Nanobody variants against a Streptomyces carrier domain-containing protein

The target is a carrier domain-containing protein from Streptomyces, possibly just one domain of the full protein. The nanobody is modelled on a site made of helices and their adjoining loops, where hydrophobic side chains lie among acidic ones. All structures and binding outcomes here are computed, and none comes from an assay.

Target sequence: MTDHHTAPPEPTAPGRVRAVVTEEWSGALGLPRSPQLRGDEDFFEIGGNSMQAIVMLDRIGARLAVEPSVEALYLDGTLDALVEHCEDVVREEHRAGHVTGGRDTGPR

Starting nanobody: QLQLVESGGGLVQAGGSMRLSCAASGSTKNKAVGWHRQAPGKQRELVAAIVAWLSFYDDSVKGRFTISRDNTKNTVYLQMNSLKVEDTAVYYCARRRIGGGGLFYWGQGTQVTVSS

The predicted pose of the binder on its target:
Amino acid sequence: MTDHHTAPPEPTAPGRVRAVVTEEWSGALGLPRSPQLRGDEDFFEIGGNSMQAIVMLDRIGARLAVEPSVEALYLDGTLDALVEHCEDVVREEHRAGHVTGGRDTGPR
Amino acid sequence: QLQLVESGGGLVQAGGSMRLSCAASGSTKNKAVGWHRQAPGKQRELVAAIVAWLSFYDDSVKGRFTISRDNTKNTVYLQMNSLKVEDTAVYYCARRRIGGGGLFYWGQGTQVTVSS
Repeated sequence: MTDHHTAPPEPTAPGRVRAVVTEEWSGALGLPRSPQLRGDEDFFEIGGNSMQAIVMLDRIGARLAVEPSVEALYLDGTLDALVEHCEDVVREEHRAGHVTGGRDTGPR
Repeated sequence: QLQLVESGGGLVQAGGSMRLSCAASGSTKNKAVGWHRQAPGKQRELVAAIVAWLSFYDDSVKGRFTISRDNTKNTVYLQMNSLKVEDTAVYYCARRRIGGGGLFYWGQGTQVTVSS
């Protein structure tokens, strides 16, 4: 951490997790954001494939400093559920007092 | 209504192998299917899952168990190698229900008993 007398980055705000997940979801599927997205449709039911899912989860993980897994997609593959899962994982990482994953995310 | 029927369970000695099958009455293509287990006195736990061709394994079985799918037979398999006494449980096949909500169709289960 560089000592510049500034606070480290704030913990992830509630809306940021949804924004990140929604962006990566949309990007993986080649869909326009927000007005056309339904939170209750399953990633694979609406045309997603395994390669897109791998890339999506990897990118979400890098941006949020967490490691979402295929387990989440197994439990519920909808956008809303993925967002909720990622919110839970971020909350767990914040409570544990560190921001890390299996990825090199660099300084926060 | 989707029906899931597990088979292949039984008694096996530690170190042995066993293959479970989950036959579905409908398509499992691109559906999330998983194997769960429940040992006496313990909560049911996810053991392995497959979503399309992506798979997940609990750390306790990683490297020993393999989940696979045969879409032409609407059947999902769990190959269990290097079995341990602690793998003793009732194994359930589950498929996620369409429409989210975290709900599953469940099979009735098949007993796996690993003796030392």

Numbering is sequential along each chain and follows no antibody scheme. The starting interface centres on target Tyr74, which is surrounded by binder Ala32 from CDR1, His36 and Leu46 from the framework, Ala49 and Val51 from CDR2, and Phe104 from CDR3. CDR2 also covers target Ser50, Met51 and Ile54, while CDR3 reaches target Asp42 and Asp76. Each design is made from, and compared with, the best one so far, called the working design.

1. Val33→Ile enlarges a CDR1 residue that only grazes target Tyr74. Predicted affinity is essentially unchanged, and the starting nanobody remains the working design. The model cannot place this variant with confidence, so what the extra methyl group does at the interface is uncertain.

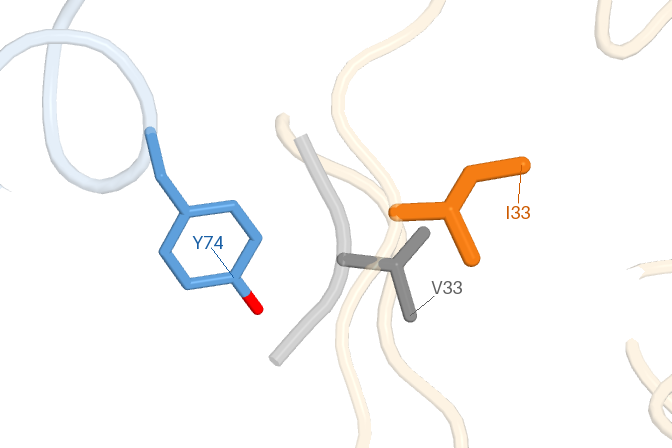
Val33→Ile beside target Tyr74, with the old side chain in gray, the new one in orange and the target in blue. Only one of the repeated predictions is pictured each time, with dashes for its possible hydrogen bonds; the discussion ignores those that don't recur across predictions.

2. Leu103→Lys puts a positive charge at a CDR3 position that has no consistent contact with the target. The variant outperforms the start in silico and becomes the working design. Lys103 forms a salt bridge with target Asp76, and the pose shifts: binder Asn30 gains a main-chain hydrogen bond with target Ser50, and binder Leu46 reaches target Leu75, while some CDR2 packing is lost. The gain probably comes from turning an idle hydrophobic residue into a charge partner, though the shift may contribute.

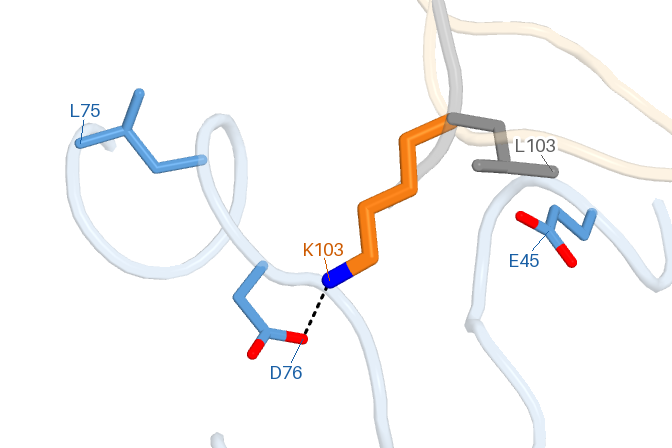
Leu103→Lys with target Glu45, Leu75 and Asp76, the old binder superposed on the new pose.

3. Ala94→Asp and Arg96→Met both alter CDR3. Ala94 makes only glancing contact with target Tyr74, whereas Arg96 pairs with target Asp42, lies against Phe44 and Tyr74, and hydrogen-bonds to the Tyr74 backbone. Predicted affinity decreases sharply, and the pair is dropped. No reliable pose emerges. Methionine cannot keep the salt bridge, and aspartate brings negative charge toward an acidic site, so either could be responsible.

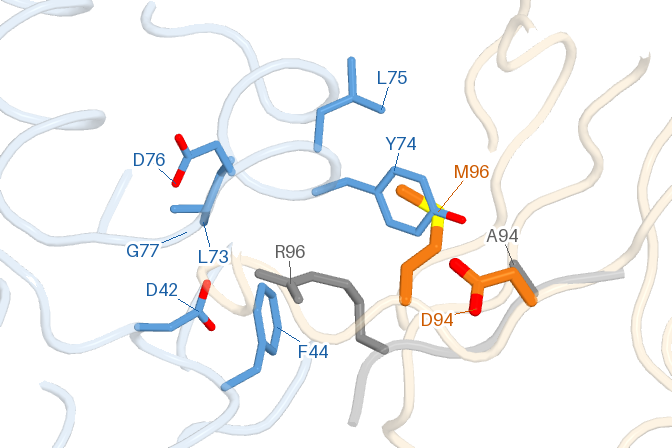
Arg96→Met and Ala94→Asp superposed on the earlier pose, near target Asp42, Phe44 and Tyr74.

4. Ala32→Trp in CDR1 is combined with Ala94→Lys in CDR3. Ala32 rests on target Tyr74 and bonds through its backbone to target Ser50, while Ala94 just brushes Tyr74. By the model, this variant is far less likely to bind, and neither mutation is kept. Its placement is too uncertain to interpret. Two large side chains may crowd the space around the tyrosine, but their effects cannot be separated.

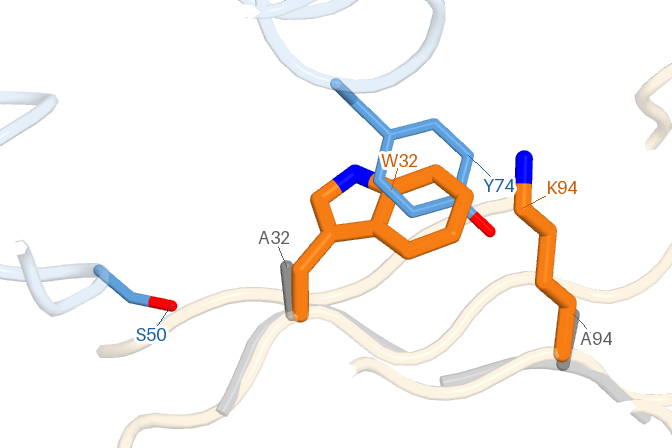
Ala32→Trp and Ala94→Lys superposed on the earlier pose, with target Ser50 and Tyr74.

5. Asn30→Asp and Val33→Ile change CDR1, where the Asn30 backbone hydrogen-bonds to target Ser50 and Val33 lightly touches target Tyr74. Predicted affinity increases, and both mutations enter the working design. The new residues keep the same contacts, while binder Arg96 regains a bond to the target Leu73 backbone that was lost in design 2. Ile33 alone was neutral in the starting background, which tentatively points to Asp30 or the combination. The local contacts do not explain the gain.

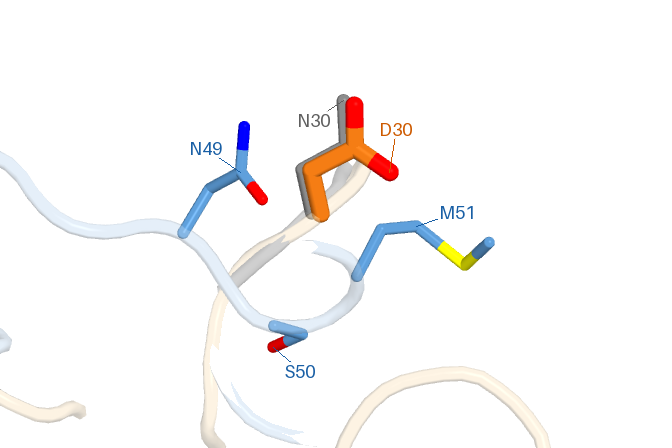
Asn30→Asp with target Asn49, Ser50 and Met51.

6. Ala32→Ile in CDR1 comes with Trp53→Glu in CDR2. Ala32 now contacts target Phe44, Tyr74 and Ser50, and Trp53 covers target Met51 and Ile54. The variant underperforms by a wide margin in silico and is set aside. Ile32 still touches the same neighbours, but Glu53 finds no stable partner, and binder Asp30 loses its bond to the Ser50 backbone. Uncovering a hydrophobic patch is a plausible cost, as is displacement of CDR1 by the bulkier isoleucine.

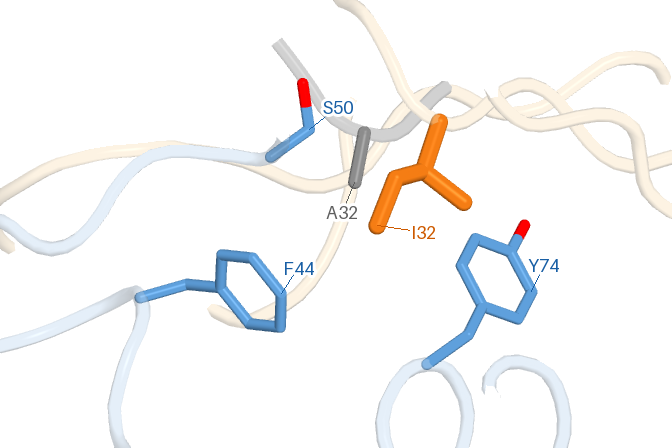
Ala32→Ile with target Phe44, Ser50 and Tyr74.

7. Gly99→Tyr and Gly102→Tyr add two rings to CDR3. Gly99 shares a main-chain hydrogen bond with target Glu45, which Gly102 only skims. Binding is less likely, by the model, so the glycines stay. Neither tyrosine makes more than marginal contact with Glu45, and the hydrogen bond disappears. The loop may need glycine's conformational freedom at one or both positions.

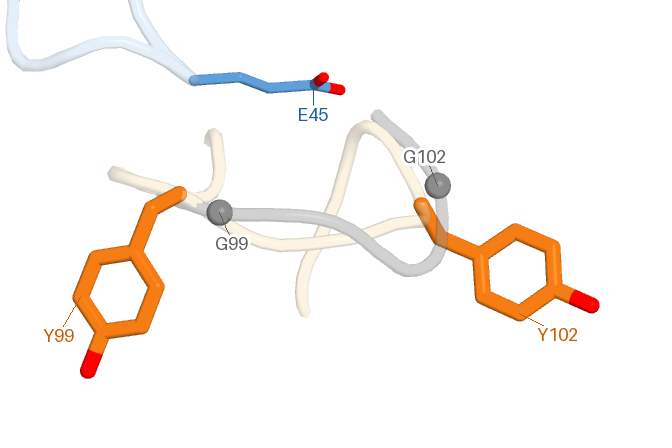
Gly99→Tyr and Gly102→Tyr near target Glu45.

8. Phe56→Tyr in CDR2 and Phe104→His in CDR3 make two rings more polar. Phe56 lies across target Val70, Glu71 and Tyr74, and Phe104 also leans on Tyr74. Predicted affinity decreases, leaving the working design as it is. Tyr56 hydrogen-bonds to Glu71 and His104 to the Tyr74 backbone, but Tyr56 no longer packs against Val70 or Tyr74, and binder Ala32 and Val51 also lose their packing on Tyr74. The new bonds apparently do not repay the lost nonpolar contact.

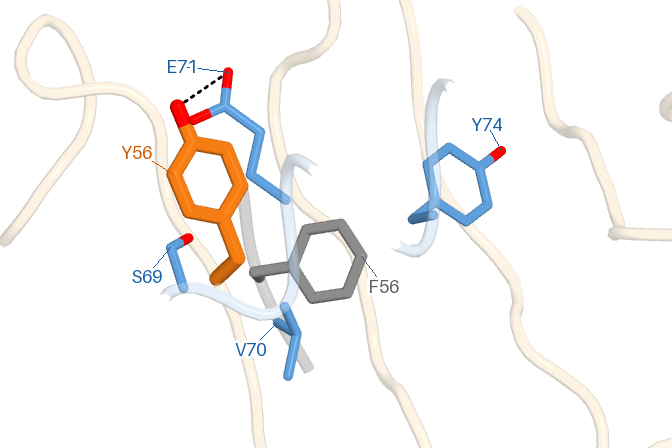
Phe56→Tyr with target Ser69, Val70, Glu71 and Tyr74.

9. Ile98→Pro replaces a CDR3 residue at the fringe of target Phe44 and Glu45. This design underperforms in silico and is not carried forward. Proline makes the same faint contacts, so these offer no explanation. Its constrained backbone may suit the loop less well.

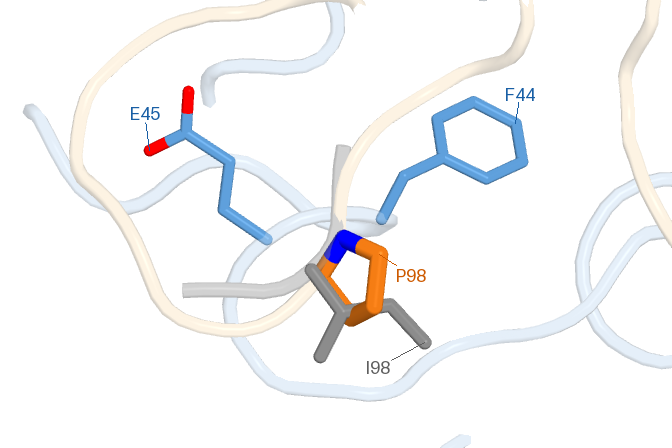
Ile98→Pro beside target Phe44 and Glu45.

10. Arg96→Trp exchanges the CDR3 residue that pairs with target Asp42, rests against Phe44 and Tyr74, and bonds to the backbones of Leu73 and Tyr74. There is a large decrease in predicted affinity, and arginine is retained. The model finds no dependable pose. Tryptophan offers ample surface, but its rigid, neutral ring probably cannot reproduce arginine's charge pairing and spread of hydrogen bonds.

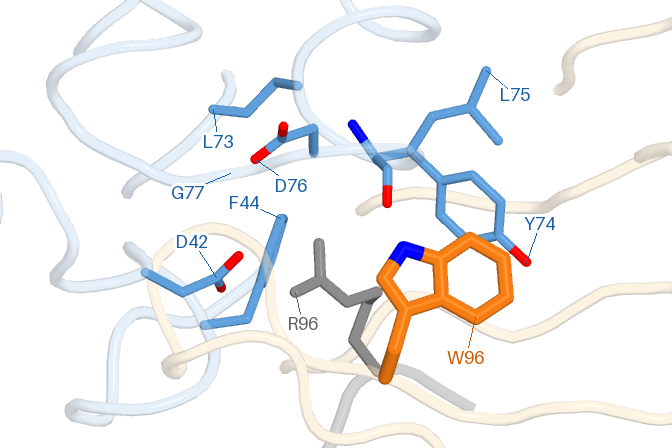
Arg96→Trp superposed on the earlier pose, near target Asp42, Phe44, Leu73 and Tyr74.

11. Arg96→Gly and Ile98→Val trim two CDR3 side chains, the first linking target Asp42 to the Leu73 and Tyr74 backbones, the second grazing target Phe44 and Glu45. The result is much less likely to bind, by the model, and is discarded. Gly96 scarcely reaches Tyr74, and Val98 has no lasting contact. Binder Arg97 picks up a salt bridge with target Asp76, evidently too little compensation. Losing Arg96 is the likelier cause, given design 10, although Val98 may contribute.

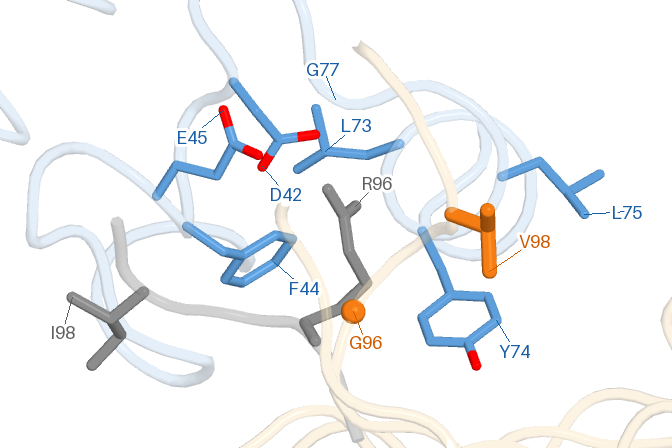
Arg96→Gly and Ile98→Val with target Asp42, Phe44, Glu45 and Tyr74.

12. Arg96→Asn puts a short, neutral amide where arginine spans target Asp42, Phe44, Leu73 and Tyr74. In silico it underperforms heavily, and the working design stands. Asn96 still hydrogen-bonds to Asp42 and the Tyr74 backbone, but the salt bridge and aromatic packing are gone, and binder Lys103 loses its pairing with target Asp76. Hydrogen bonding alone seems insufficient here. Taken together, the replacements suggest that this position needs both charge and reach.

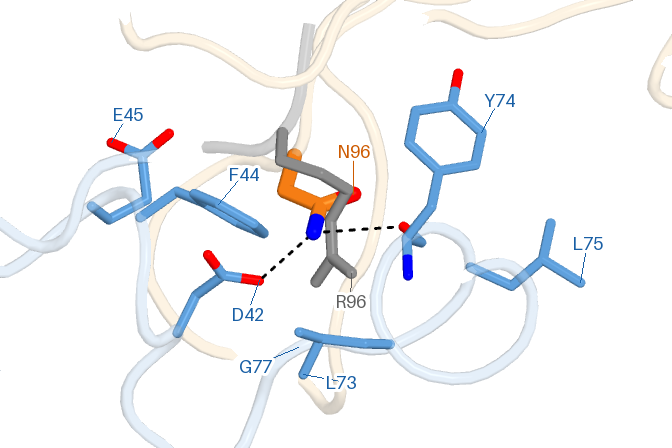
Arg96→Asn with target Asp42, Phe44, Leu73 and Tyr74, the old binder superposed on the new pose.

13. Arg97→Tyr changes the next CDR3 residue, whose contact is a main-chain hydrogen bond with target Glu45. Predicted affinity decreases, so Arg97 stays. Tyr97 has no persistent contact, binder Gly99 also loses its bond to Glu45, and some CDR2 packing falls away. A side chain can apparently matter without touching the target, perhaps through loop shape or through its charge near an acidic surface.

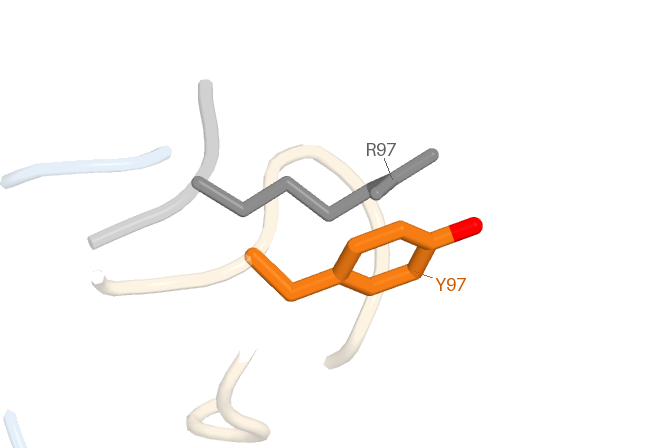
Arg97→Tyr, with no target residue near enough to be drawn.

14. Leu54→Tyr places an aromatic ring at a CDR2 position that sits against the target's Ile54. Predicted affinity increases greatly, and this becomes the working design. Binder Tyr54 keeps that contact and extends to target Val70. The larger, flatter side chain probably spans the two hydrophobic residues better than leucine does. No new hydrogen bond appears, so packing is the likely source of the gain.

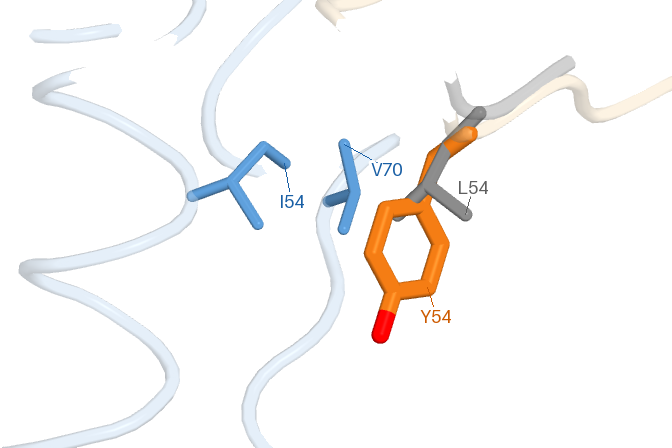
Leu54→Tyr with target Ile54 and Val70.

15. Ala94→Val adds modest bulk at the base of CDR3, where alanine just reaches target Tyr74. By the model, the variant is about as likely to bind as the working design, which keeps alanine. Valine touches Tyr74 just as lightly, suggesting room for a small nonpolar group but nothing more for it to grip.

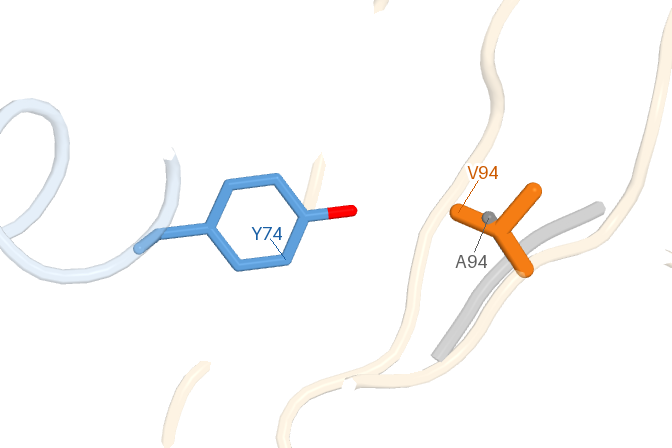
Ala94→Val beside target Tyr74.

16. Phe56→Tyr, now on its own, adds a hydroxyl to the CDR2 ring that covers target Val70, Glu71 and Tyr74. It underperforms in silico and is not kept. Tyr56 retains only the Glu71 contact, and binder Leu46 no longer packs against that glutamate. As in design 8, tyrosine gives up Val70 and Tyr74, which suggests that accommodating the hydroxyl draws the ring off its hydrophobic seat.

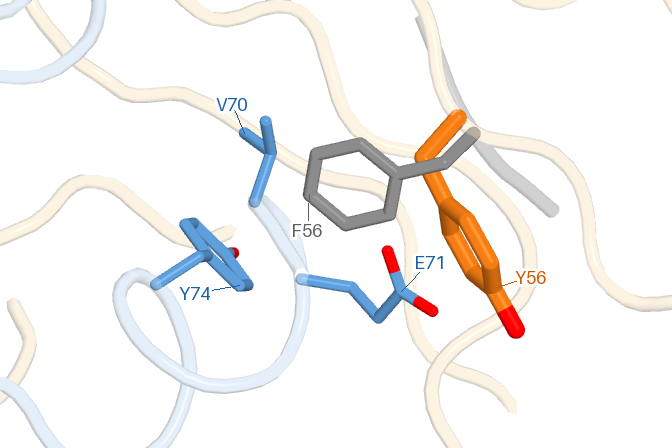
Phe56→Tyr with target Val70, Glu71 and Tyr74.

17. Tyr54→Leu in CDR2 is paired with Phe104→His in CDR3. Tyr54 bridges target Ile54 and Val70, and Phe104 rests on target Tyr74. Predicted affinity decreases steeply, and neither mutation is adopted. Leu54 hardly reaches either partner. His104 stays on Tyr74 and bonds to its backbone, but binder Val51 and Phe56 lose their packing there. Undoing design 14 could account for a loss this large, so the histidine's own effect remains unresolved.

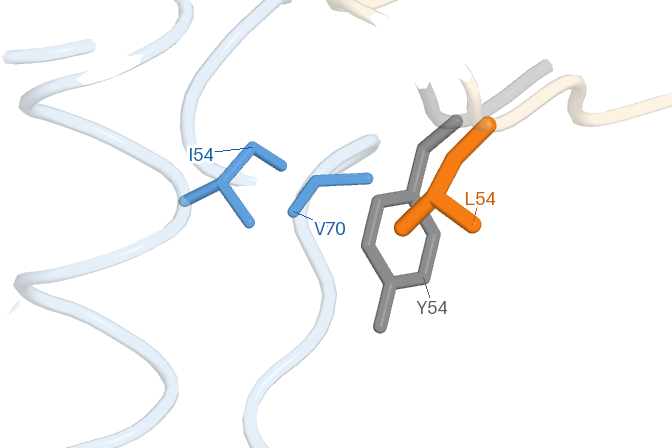
Tyr54→Leu with target Ile54 and Val70.

The best overall is design 14, which carries Asn30→Asp, Val33→Ile, Leu54→Tyr and Leu103→Lys. It far outperforms the start in silico, and its interface is predicted with confidence.

Final nanobody: QLQLVESGGGLVQAGGSMRLSCAASGSTKDKAIGWHRQAPGKQRELVAAIVAWYSFYDDSVKGRFTISRDNTKNTVYLQMNSLKVEDTAVYYCARRRIGGGGKFYWGQGTQVTVSS

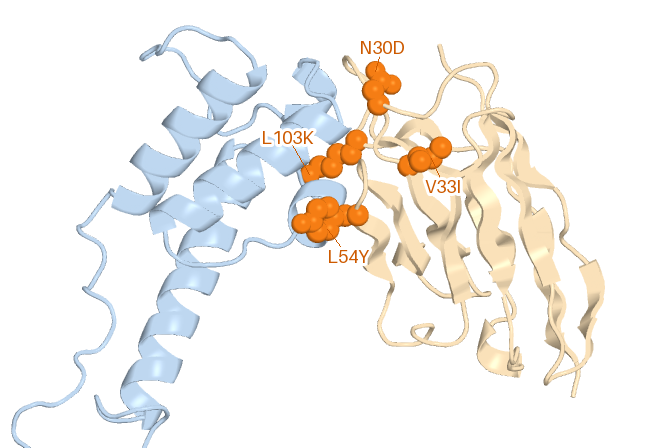
The whole final complex, with the target in pale blue, the binder in pale orange and the side chains that differ from the start as orange spheres.

The predictions favor a binder that encloses target Tyr74 in mostly nonpolar side chains, here Ala32, Leu46, Ala49, Val51, Phe56 and Phe104, with His36 supplying a hydrogen bond. They also favor aromatic cover from CDR2 over target Met51, Ile54 and Val70. The evidence is clearest for tyrosine at binder position 54, while Trp53 is tested only as part of a pair. The acidic edge is best met by long, positive side chains: Arg96 for target Asp42 and Lys103 for target Asp76. Main-chain bonds from binder Asp30 to target Ser50 and from binder Gly99 to target Glu45 complete the interface.

On the binder, the predictions argue most strongly against replacing Arg96. They also disfavor a hydroxyl on Phe56, tyrosine at 97 and proline at 98. Paired mutations give less certain warnings against bulk at 32, 99 or 102, charge at 53 or 94, and histidine at 104. Small hydrophobic additions at 33 and 94 make little difference on their own, and a new hydrogen bond seems a poor trade for lost packing around target Tyr74.